# Tuning a nanobody against an F420-dependent oxidoreductase

The target is a PPOX class F420-dependent oxidoreductase from Ktedonobacterales. The site spans loops, strands and helices, mixing hydrophobic side chains with charged ones.

Target sequence: MTILDNNVQDPFAFLAPHEFLVLTTYRRDGRAVPTTVWFAYEQGKVYVTTSQTTGKIKRIRATGRVSMSPSDRIGNLKGEPTVDGVGRDASPEERPAARAALANKYGAAFQRIVGEDTPNRVYIVIEPTTR

The binder is a 125-residue nanobody, starting from: QVQLQESGGGLVQPGGSLRLSCAASGFTFGTYDMSWVRQAPGEGREWVSYIVLAIDSTYYADSVKGRFTIARDNVKNTLYLLMDSLKSDDTAVYYCARASPSASFLGTLDALDVWGQGTQVTVSS

Predicted structure:
Amino acid sequence: MTILDNNVQDPFAFLAPHEFLVLTTYRRDGRAVPTTVWFAYEQGKVYVTTSQTTGKIKRIRATGRVSMSPSDRIGNLKGEPTVDGVGRDASPEERPAARAALANKYGAAFQRIVGEDTPNRVYIVIEPTTR
Amino acid sequence: QVQLQESGGGLVQPGGSLRLSCAASGFTFGTYDMSWVRQAPGEGREWVSYIVLAIDSTYYADSVKGRFTIARDNVKNTLYLLMDSLKSDDTAVYYCARASPSASFLGTLDALDVWGQGTQVTVSS
Repeated sequence: MTILDNNVQDPFAFLAPHEFLVLTTYRRDGRAVPTTVWFAYEQGKVYVTTSQTTGKIKRIRATGRVSMSPSDRIGNLKGEPTVDGVGRDASPEERPAARAALANKYGAAFQRIVGEDTPNRVYIVIEPTTR
Repeated sequence: QVQLQESGGGLVQPGGSLRLSCAASGFTFGTYDMSWVRQAPGEGREWVSYIVLAIDSTYYADSVKGRFTIARDNVKNTLYLLMDSLKSDDTAVYYCARASPSASFLGTLDALDVWGQGTQVTVSS
């Protein structure tokens, strides 16, 4: 099963079957800040959603550096590898795909909790680091 | 030991406001999804609101949307429910509850593993 194959061509594929991951974002001084997130993997990218006021989006906008590892709901790691990435705001053109990926993965729960997008809703695109 | 203790209930007139507090101890408060559930006399327990940290979003029951606000203070390990424009139908015991780490989804009471003892809210003219 290729989704468990953590190779250089598709370093995020192994994340796909997991419900949560710890998304680590970094302050400008390099300090790591872990938070547990829902996420969707699609075509080599990871999508995450948050609100405009969270520290994670502020850190991503400031530094871009992220790392990810599968976890449970409260951030206990599952013994899988940690993988690095670069995070950024989804462009207006990317937001529909990011939202659709998350909605497809989490189904009715996503729609019930997130509902319609508001100006406060942010989508994050995470891509592999330079190969 | 894990504990949740509600406070701030009382008697209030229709249209009034209350702030409920829930003091948490014995666990890492900031990593758990937290919720408010209420039980009116003779009724089952009803979700009021909950926080979903994994997407940084909140849920409100339709009956309280626009009137109630859930908030958390991770420094004080306290969950709040700010209730405005109270109606007689809001009369209930209000419980603070913590989501289980193993819960796959929120939306059923089975997802909640720790409950407070509750605080009474009575809305009466």

All structures and outcomes here are computed, and none has been tested in the lab. Numbering runs sequentially along each chain, without an antibody scheme. Each variant makes one or more swaps in the parent, the best binder so far.

## 1. L106->E

Binder L106, in the CDR3 loop, hydrogen-bonds through its backbone to target R112. The binder bearing glutamate is predicted to underperform the parent badly. No reliable pose emerges, so contacts cannot explain the loss.

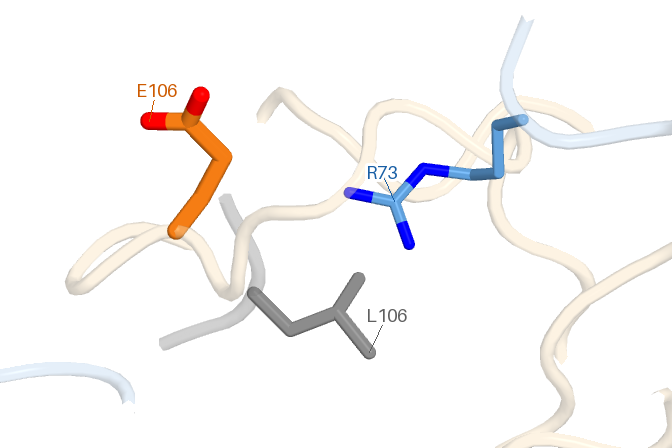
L106->E overlaid on the parent's pose near target R73, with the old side chain gray, the new one orange and the target blue. Only one of the repeated predictions is pictured each time, with dashes for its possible hydrogen bonds; the text counts only contacts that most of the models share.

## 2. F105->P

Binder F105, next door, only grazes target R73. This variant's predicted affinity stays about level with the parent's. Proline makes no lasting contact, suggesting the aromatic ring contributes little. The swap is not kept.

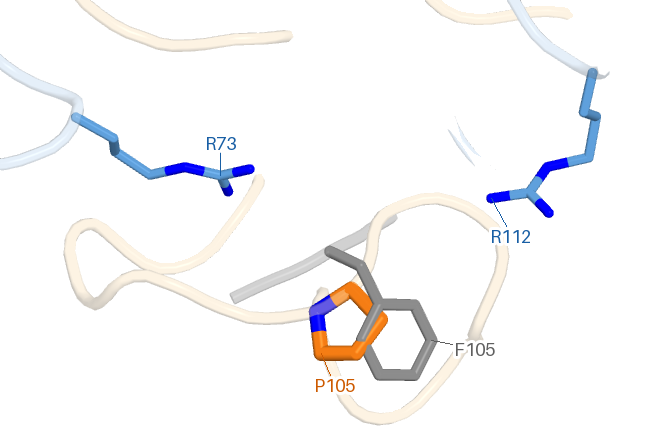
F105->P near target R73 and R112.

## 3. V52->L + A54->V + S104->Y

In CDR2, V52 rests on target I113, and A54 on target F20, V37 and W38. CDR3's S104 skims target E19 and R73. With these swaps, the modelled complex holds about as before.

The larger side chains add target W38, T36 and E19, respectively, but contacts elsewhere with target R112 and I113 disappear. Gains and losses may cancel, and the parent stays.

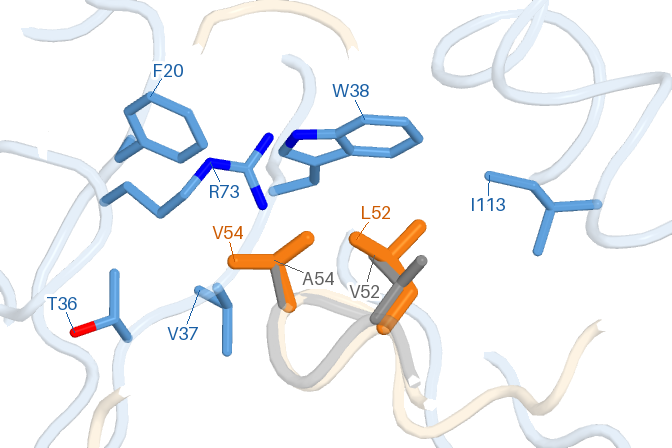
A54->V and V52->L among target F20, T36, V37, W38 and I113.

## 4. I55->V

CDR2's I55 sits against target W38, T49 and I113, its backbone bonded to target R121. The valine binder outperforms the parent in prediction and replaces it.

V55 trades target I113 for V114, while binder S57 settles against target I113 and loses its bond to target R121. Being one carbon smaller may let the loop seat better on this hydrophobic patch.

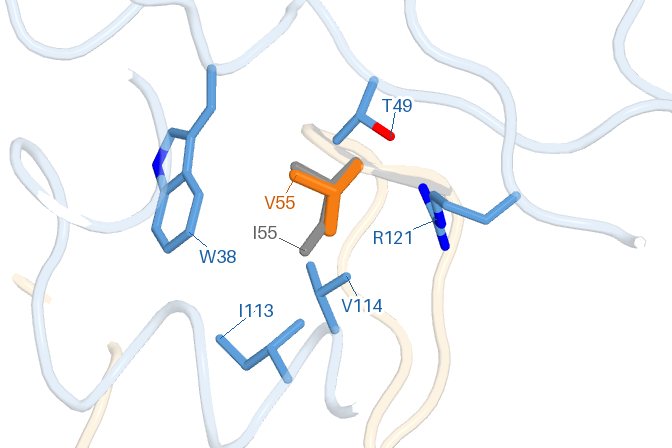
I55->V among target W38, T49, I113, V114 and R121.

## 5. L106->N

Binder L106 now only brushes target R73 and R112. The asparagine variant's predicted affinity sinks far below the parent's.

N106 finds no stable partner. Binder T31 and L53 gain contacts, while binder A54 leaves target F20, suggesting a shift to a less favorable pose.

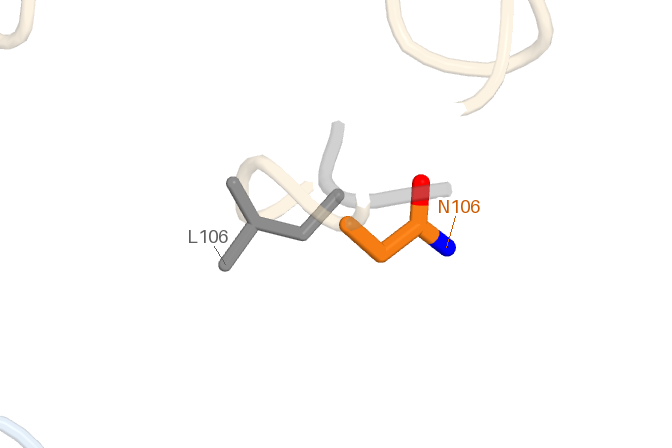
L106->N, with the parent overlaid on the new pose and no target residue close enough to draw.

## 6. D33->L + Y50->K + Y59->H

CDR1's D33 forms a salt bridge with target R73. In CDR2, Y50 hydrogen-bonds to target R112, and Y59 leans on that same arginine. Owing to these swaps, the modelled complex weakens sharply.

Binder L33 and K50 disengage, and H59 merely grazes target I113. Losing hold of both arginines is a likely cause, though no single swap can be blamed.

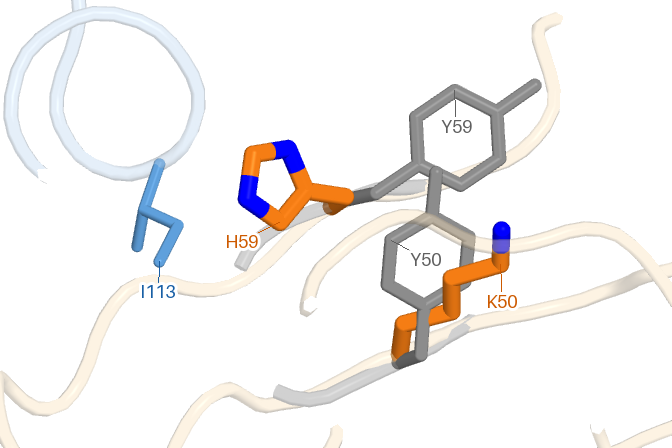
Y59->H and Y50->K near target I113, with the parent overlaid on the new pose.

## 7. T31->R + F105->P + L106->N

CDR1's T31 lightly touches target R73 and I74. Binder F105 and L106 also skim that arginine, and L106 grazes target R112. The binder bearing all three swaps is predicted to outperform the parent and takes its place.

R31 stays peripheral, but P105 nestles against target F20, W38 and Y106, and binder N106 hydrogen-bonds to the backbone of target Y106 and A109. Proline rings suit aromatic surfaces. Since proline alone is neutral and asparagine alone harmful in earlier predictions, the benefit appears to depend on context.

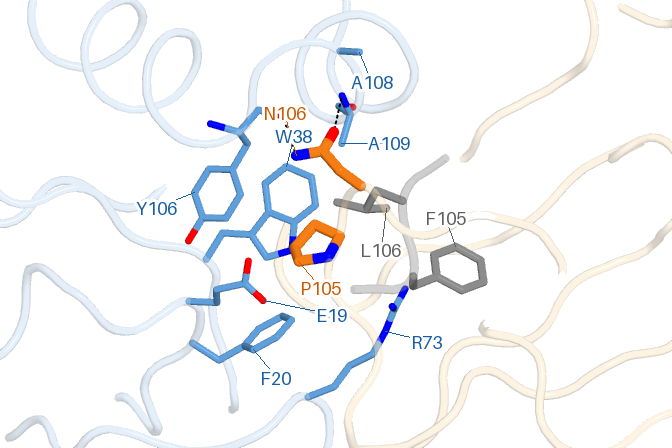
F105->P and L106->N near target F20, W38, Y106 and A109, with the parent overlaid on the new pose.

## 8. S104->R

Binder S104 hydrogen-bonds to target E19 and, through its backbone, to target R73. The variant's computed affinity stays roughly level, and the parent remains.

Arginine forms a salt bridge with target E19 and touches target W38, but the backbone bond goes, plausibly an even trade.

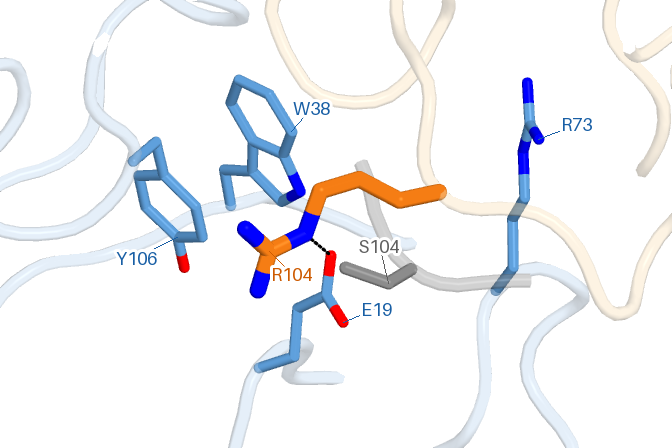
S104->R near target E19, W38, R73 and Y106.

## 9. R31->M + A54->L + A103->Q

Binder R31 grazes target I74, A54 lies against target V37 and W38, and CDR3's A103 holds target R73. With these swaps, the predicted complex becomes much weaker.

M31 and L54 touch more of the target, yet binder S104 loses target E19 and binder P105 loses target F20 and W38. The added bulk may displace CDR3 from the aromatic patch.

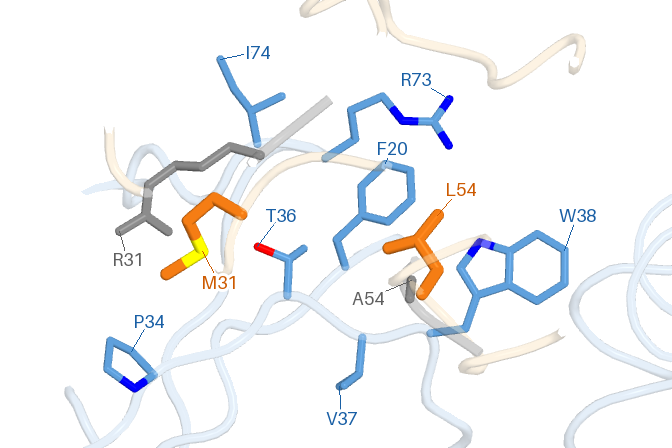
A54->L and R31->M among target F20, P34, T36, W38 and I74.

## 10. V52->D + P105->F + N106->P

Binder V52 contacts target W38 and I113, P105 covers the aromatic patch, and N106 bonds to the target's helical backbone. The resulting binder is predicted to fall far short of the parent.

Its placement is too uncertain to read contacts from. Charge beside hydrophobic residues could be costly, as could proline's inability to donate hydrogen bonds.

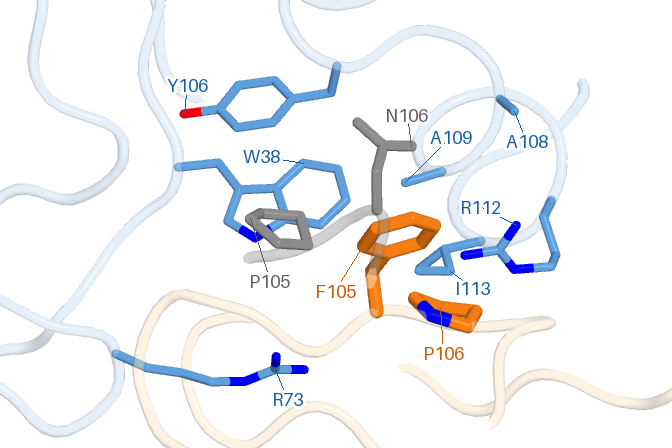
P105->F and N106->P overlaid on the parent's pose near target W38, Y106 and A109.

## 11. V55->L + Y59->W + P105->V

Binder V55 meets target W38, T49 and V114, Y59 meets target R112, and P105 sits on the aromatic patch. This variant's expected affinity roughly matches the parent's, and it is set aside.

All three replacements occupy similar surfaces. V105 adds target E19 and A109, but CDR2 loses hydrogen bonds to the backbone of target W38 and I113, perhaps offsetting that gain.

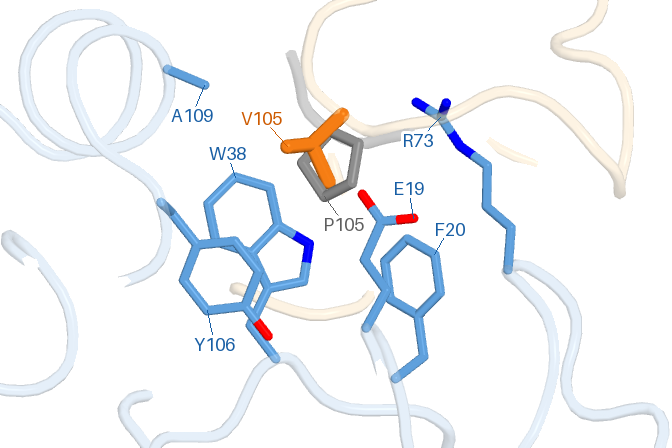
P105->V among target E19, F20, W38, Y106 and A109.

## 12. V52->N + A99->I + G107->P

Binder V52 touches target W38 and I113. In CDR3, A99 rests on target R73, while G107 has no regular partner. Owing to these swaps, the modelled complex strengthens, making this the new parent.

N52 retains target I113, I99 retains target R73, and P107 brushes that arginine. Binder V55, P105 and N106 gain packing against target I113, E19 and A109, respectively, though binder S104 loses its bond to target E19. A stiffer CDR3 might help, but the swaps are not tested separately.

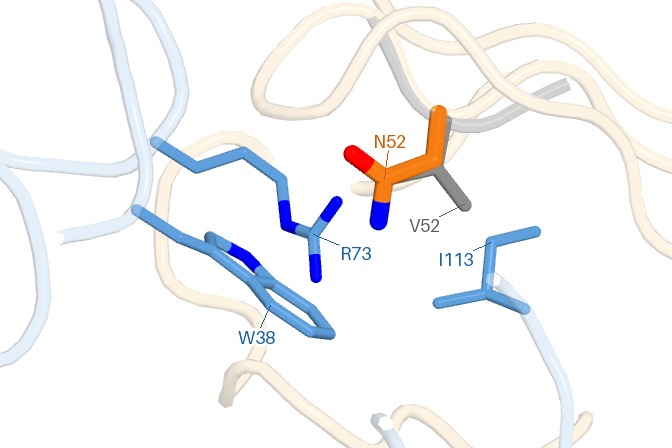
V52->N near target W38, R73 and I113.

## 13. N52->T + T58->D + N106->G

In CDR2, N52 presses on target I113 and T58 skims it. Binder N106 rests on target A109. The binder carrying these swaps greatly underperforms the parent in prediction.

T52 and D58 keep similar contacts, but G106 only grazes target R112. Binder V55 loses target I113, and binder D56 moves from target S51 to T50 and K56. Glycine may loosen CDR3, and the new salt bridge to target K56 evidently fails to compensate.

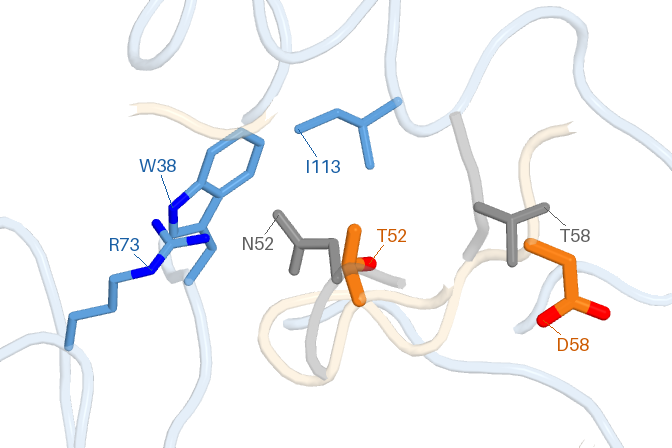
N52->T and T58->D near target W38, R73 and I113.

## 14. A54->I + P105->L + P107->Q

Binder A54 pairs backbones with target W38, P105 contacts target E19 and the aromatic patch, and P107 brushes target R73. The variant's predicted affinity drops far below the parent's.

I54 touches more residues but loses the backbone bond. L105 keeps target W38 while shifting toward target R73, R112 and I113, and Q107 skims target R112. Crowding may push both loops out of place.

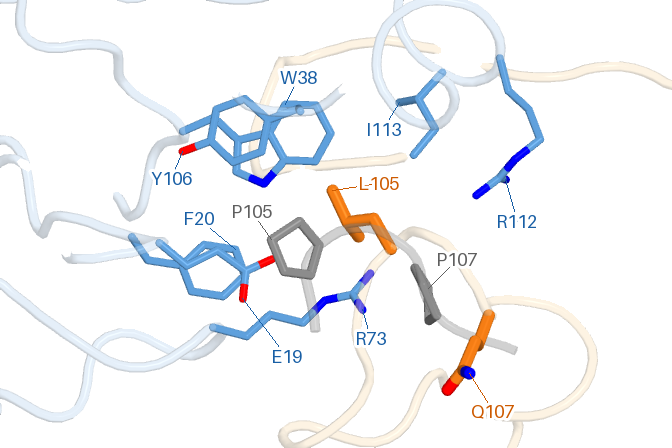
P105->L and P107->Q among target F20, W38, R73, R112 and I113.

## 15. D33->K + D56->T + Y59->S

Binder D33 pairs with target R73, CDR2's D56 engages target S51, T54 and R121, and Y59 lies on target R112. With these swaps, the computed complex weakens severely.

No dependable pose results. Lysine facing target R73 would replace attraction with repulsion, though the other swaps may also contribute.

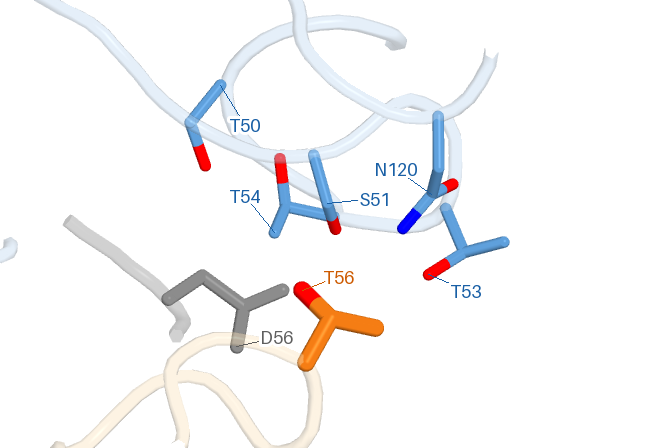
D56->T overlaid on the parent's pose near target T50, S51, T53 and T54.

## 16. Y50->I + D56->G + S104->T

Binder Y50 leans on target I113, D56 hydrogen-bonds to target S51 and R121, and S104's backbone bonds to target R73. This binder is predicted to underperform the parent.

T104 preserves its bond, but I50 and G56 make only glancing contact, and binder V55 loses target I113. The smaller side chains probably leave CDR2 less well anchored.

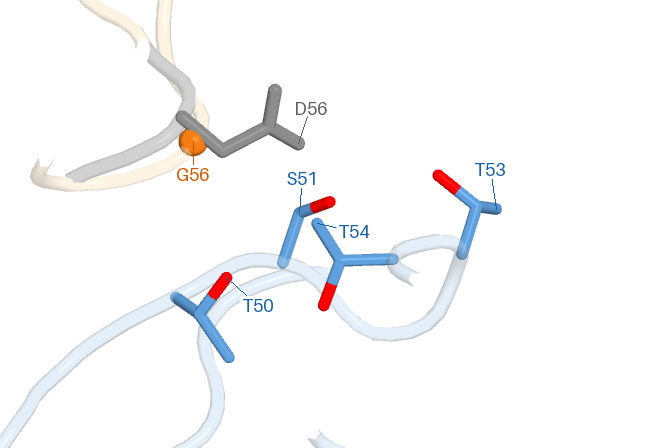
D56->G beside target T50, S51, T53 and T54.

## 17. Y50->F + Y59->F + P105->D

Binder Y50 and Y59 rest on target I113 and R112, respectively, and P105 on target E19 and the aromatic patch. The variant's expected affinity falls below the parent's.

Both phenylalanines preserve the packing. D105 loses target F20 and brings negative charge close to target E19, making repulsion a plausible cause, although CDR2 contacts shift too.

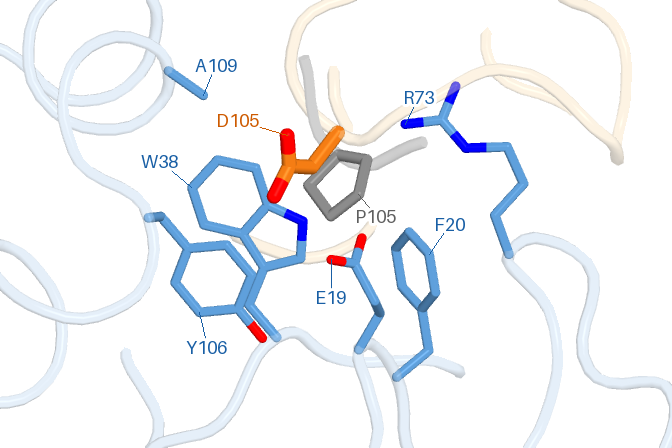
P105->D among target E19, F20, W38 and Y106.

## 18. L53->Y + Y59->D + P101->Q

CDR2's L53 skims target T36 and K56, and Y59 lies on target R112. CDR3's P101 touches target I74 and pairs backbones with target R73. Owing to these swaps, the modelled complex weakens greatly.

Without a trustworthy pose, the cause is unclear. Removing two rings that lie against the target may cost too much packing.

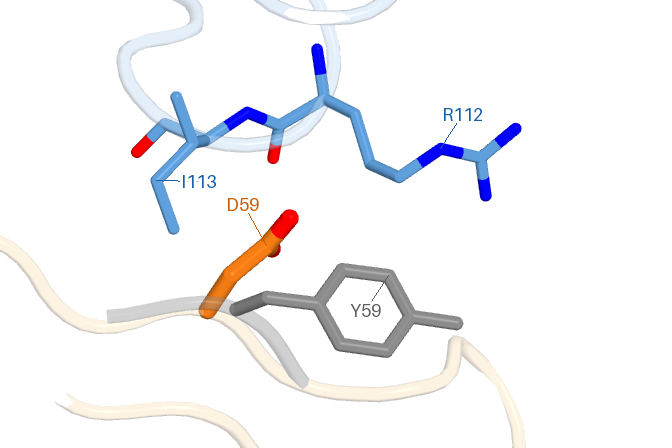
Y59->D overlaid on the parent's pose near target R112 and I113.

## What this target wants

The best design is variant 12, predicted to be far better than the start. It carries T31->R + V52->N + I55->V + A99->I + F105->P + L106->N + G107->P.

Its sequence: QVQLQESGGGLVQPGGSLRLSCAASGFTFGRYDMSWVRQAPGEGREWVSYINLAVDSTYYADSVKGRFTIARDNVKNTLYLLMDSLKSDDTAVYYCARISPSASPNPTLDALDVWGQGTQVTVSS

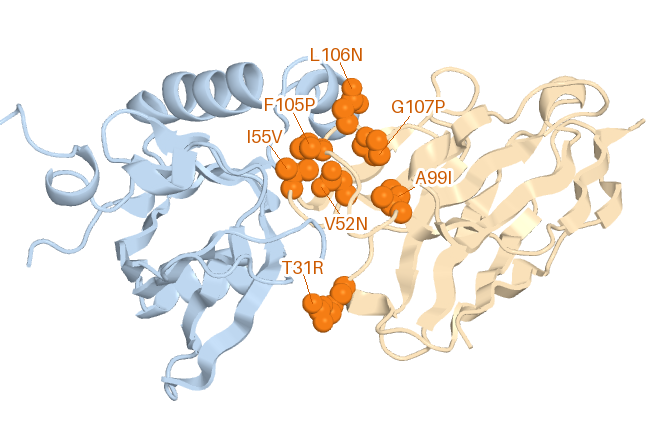
The final complex, with the target pale blue, the binder pale orange and changed side chains as orange spheres.

The predictions favor a compact CDR2. That means alanine at 54, pairing backbones with target W38, and valine at 55 against target W38, T49, I113 and V114. They also favor keeping aspartate at 56 for the polar patch around target S51, and aromatic rings at 50 and 59 for target I113 and R112.

Around target R73, the favored binder supplies a negative charge at 33 and close packing or backbone bonds from I99, P101, A103 and S104. Target F20, W38 and Y106 appear to prefer a compact nonpolar residue at binder 105, proline or possibly valine, accompanied by asparagine at binder 106.

The predictions argue against acidic residues at binder 105 or 106, leucine or isoleucine at 54, and losing D33, though most of that evidence comes from combined swaps. Extra contacts seem to help little when they pull either CDR2 or CDR3 off its patch.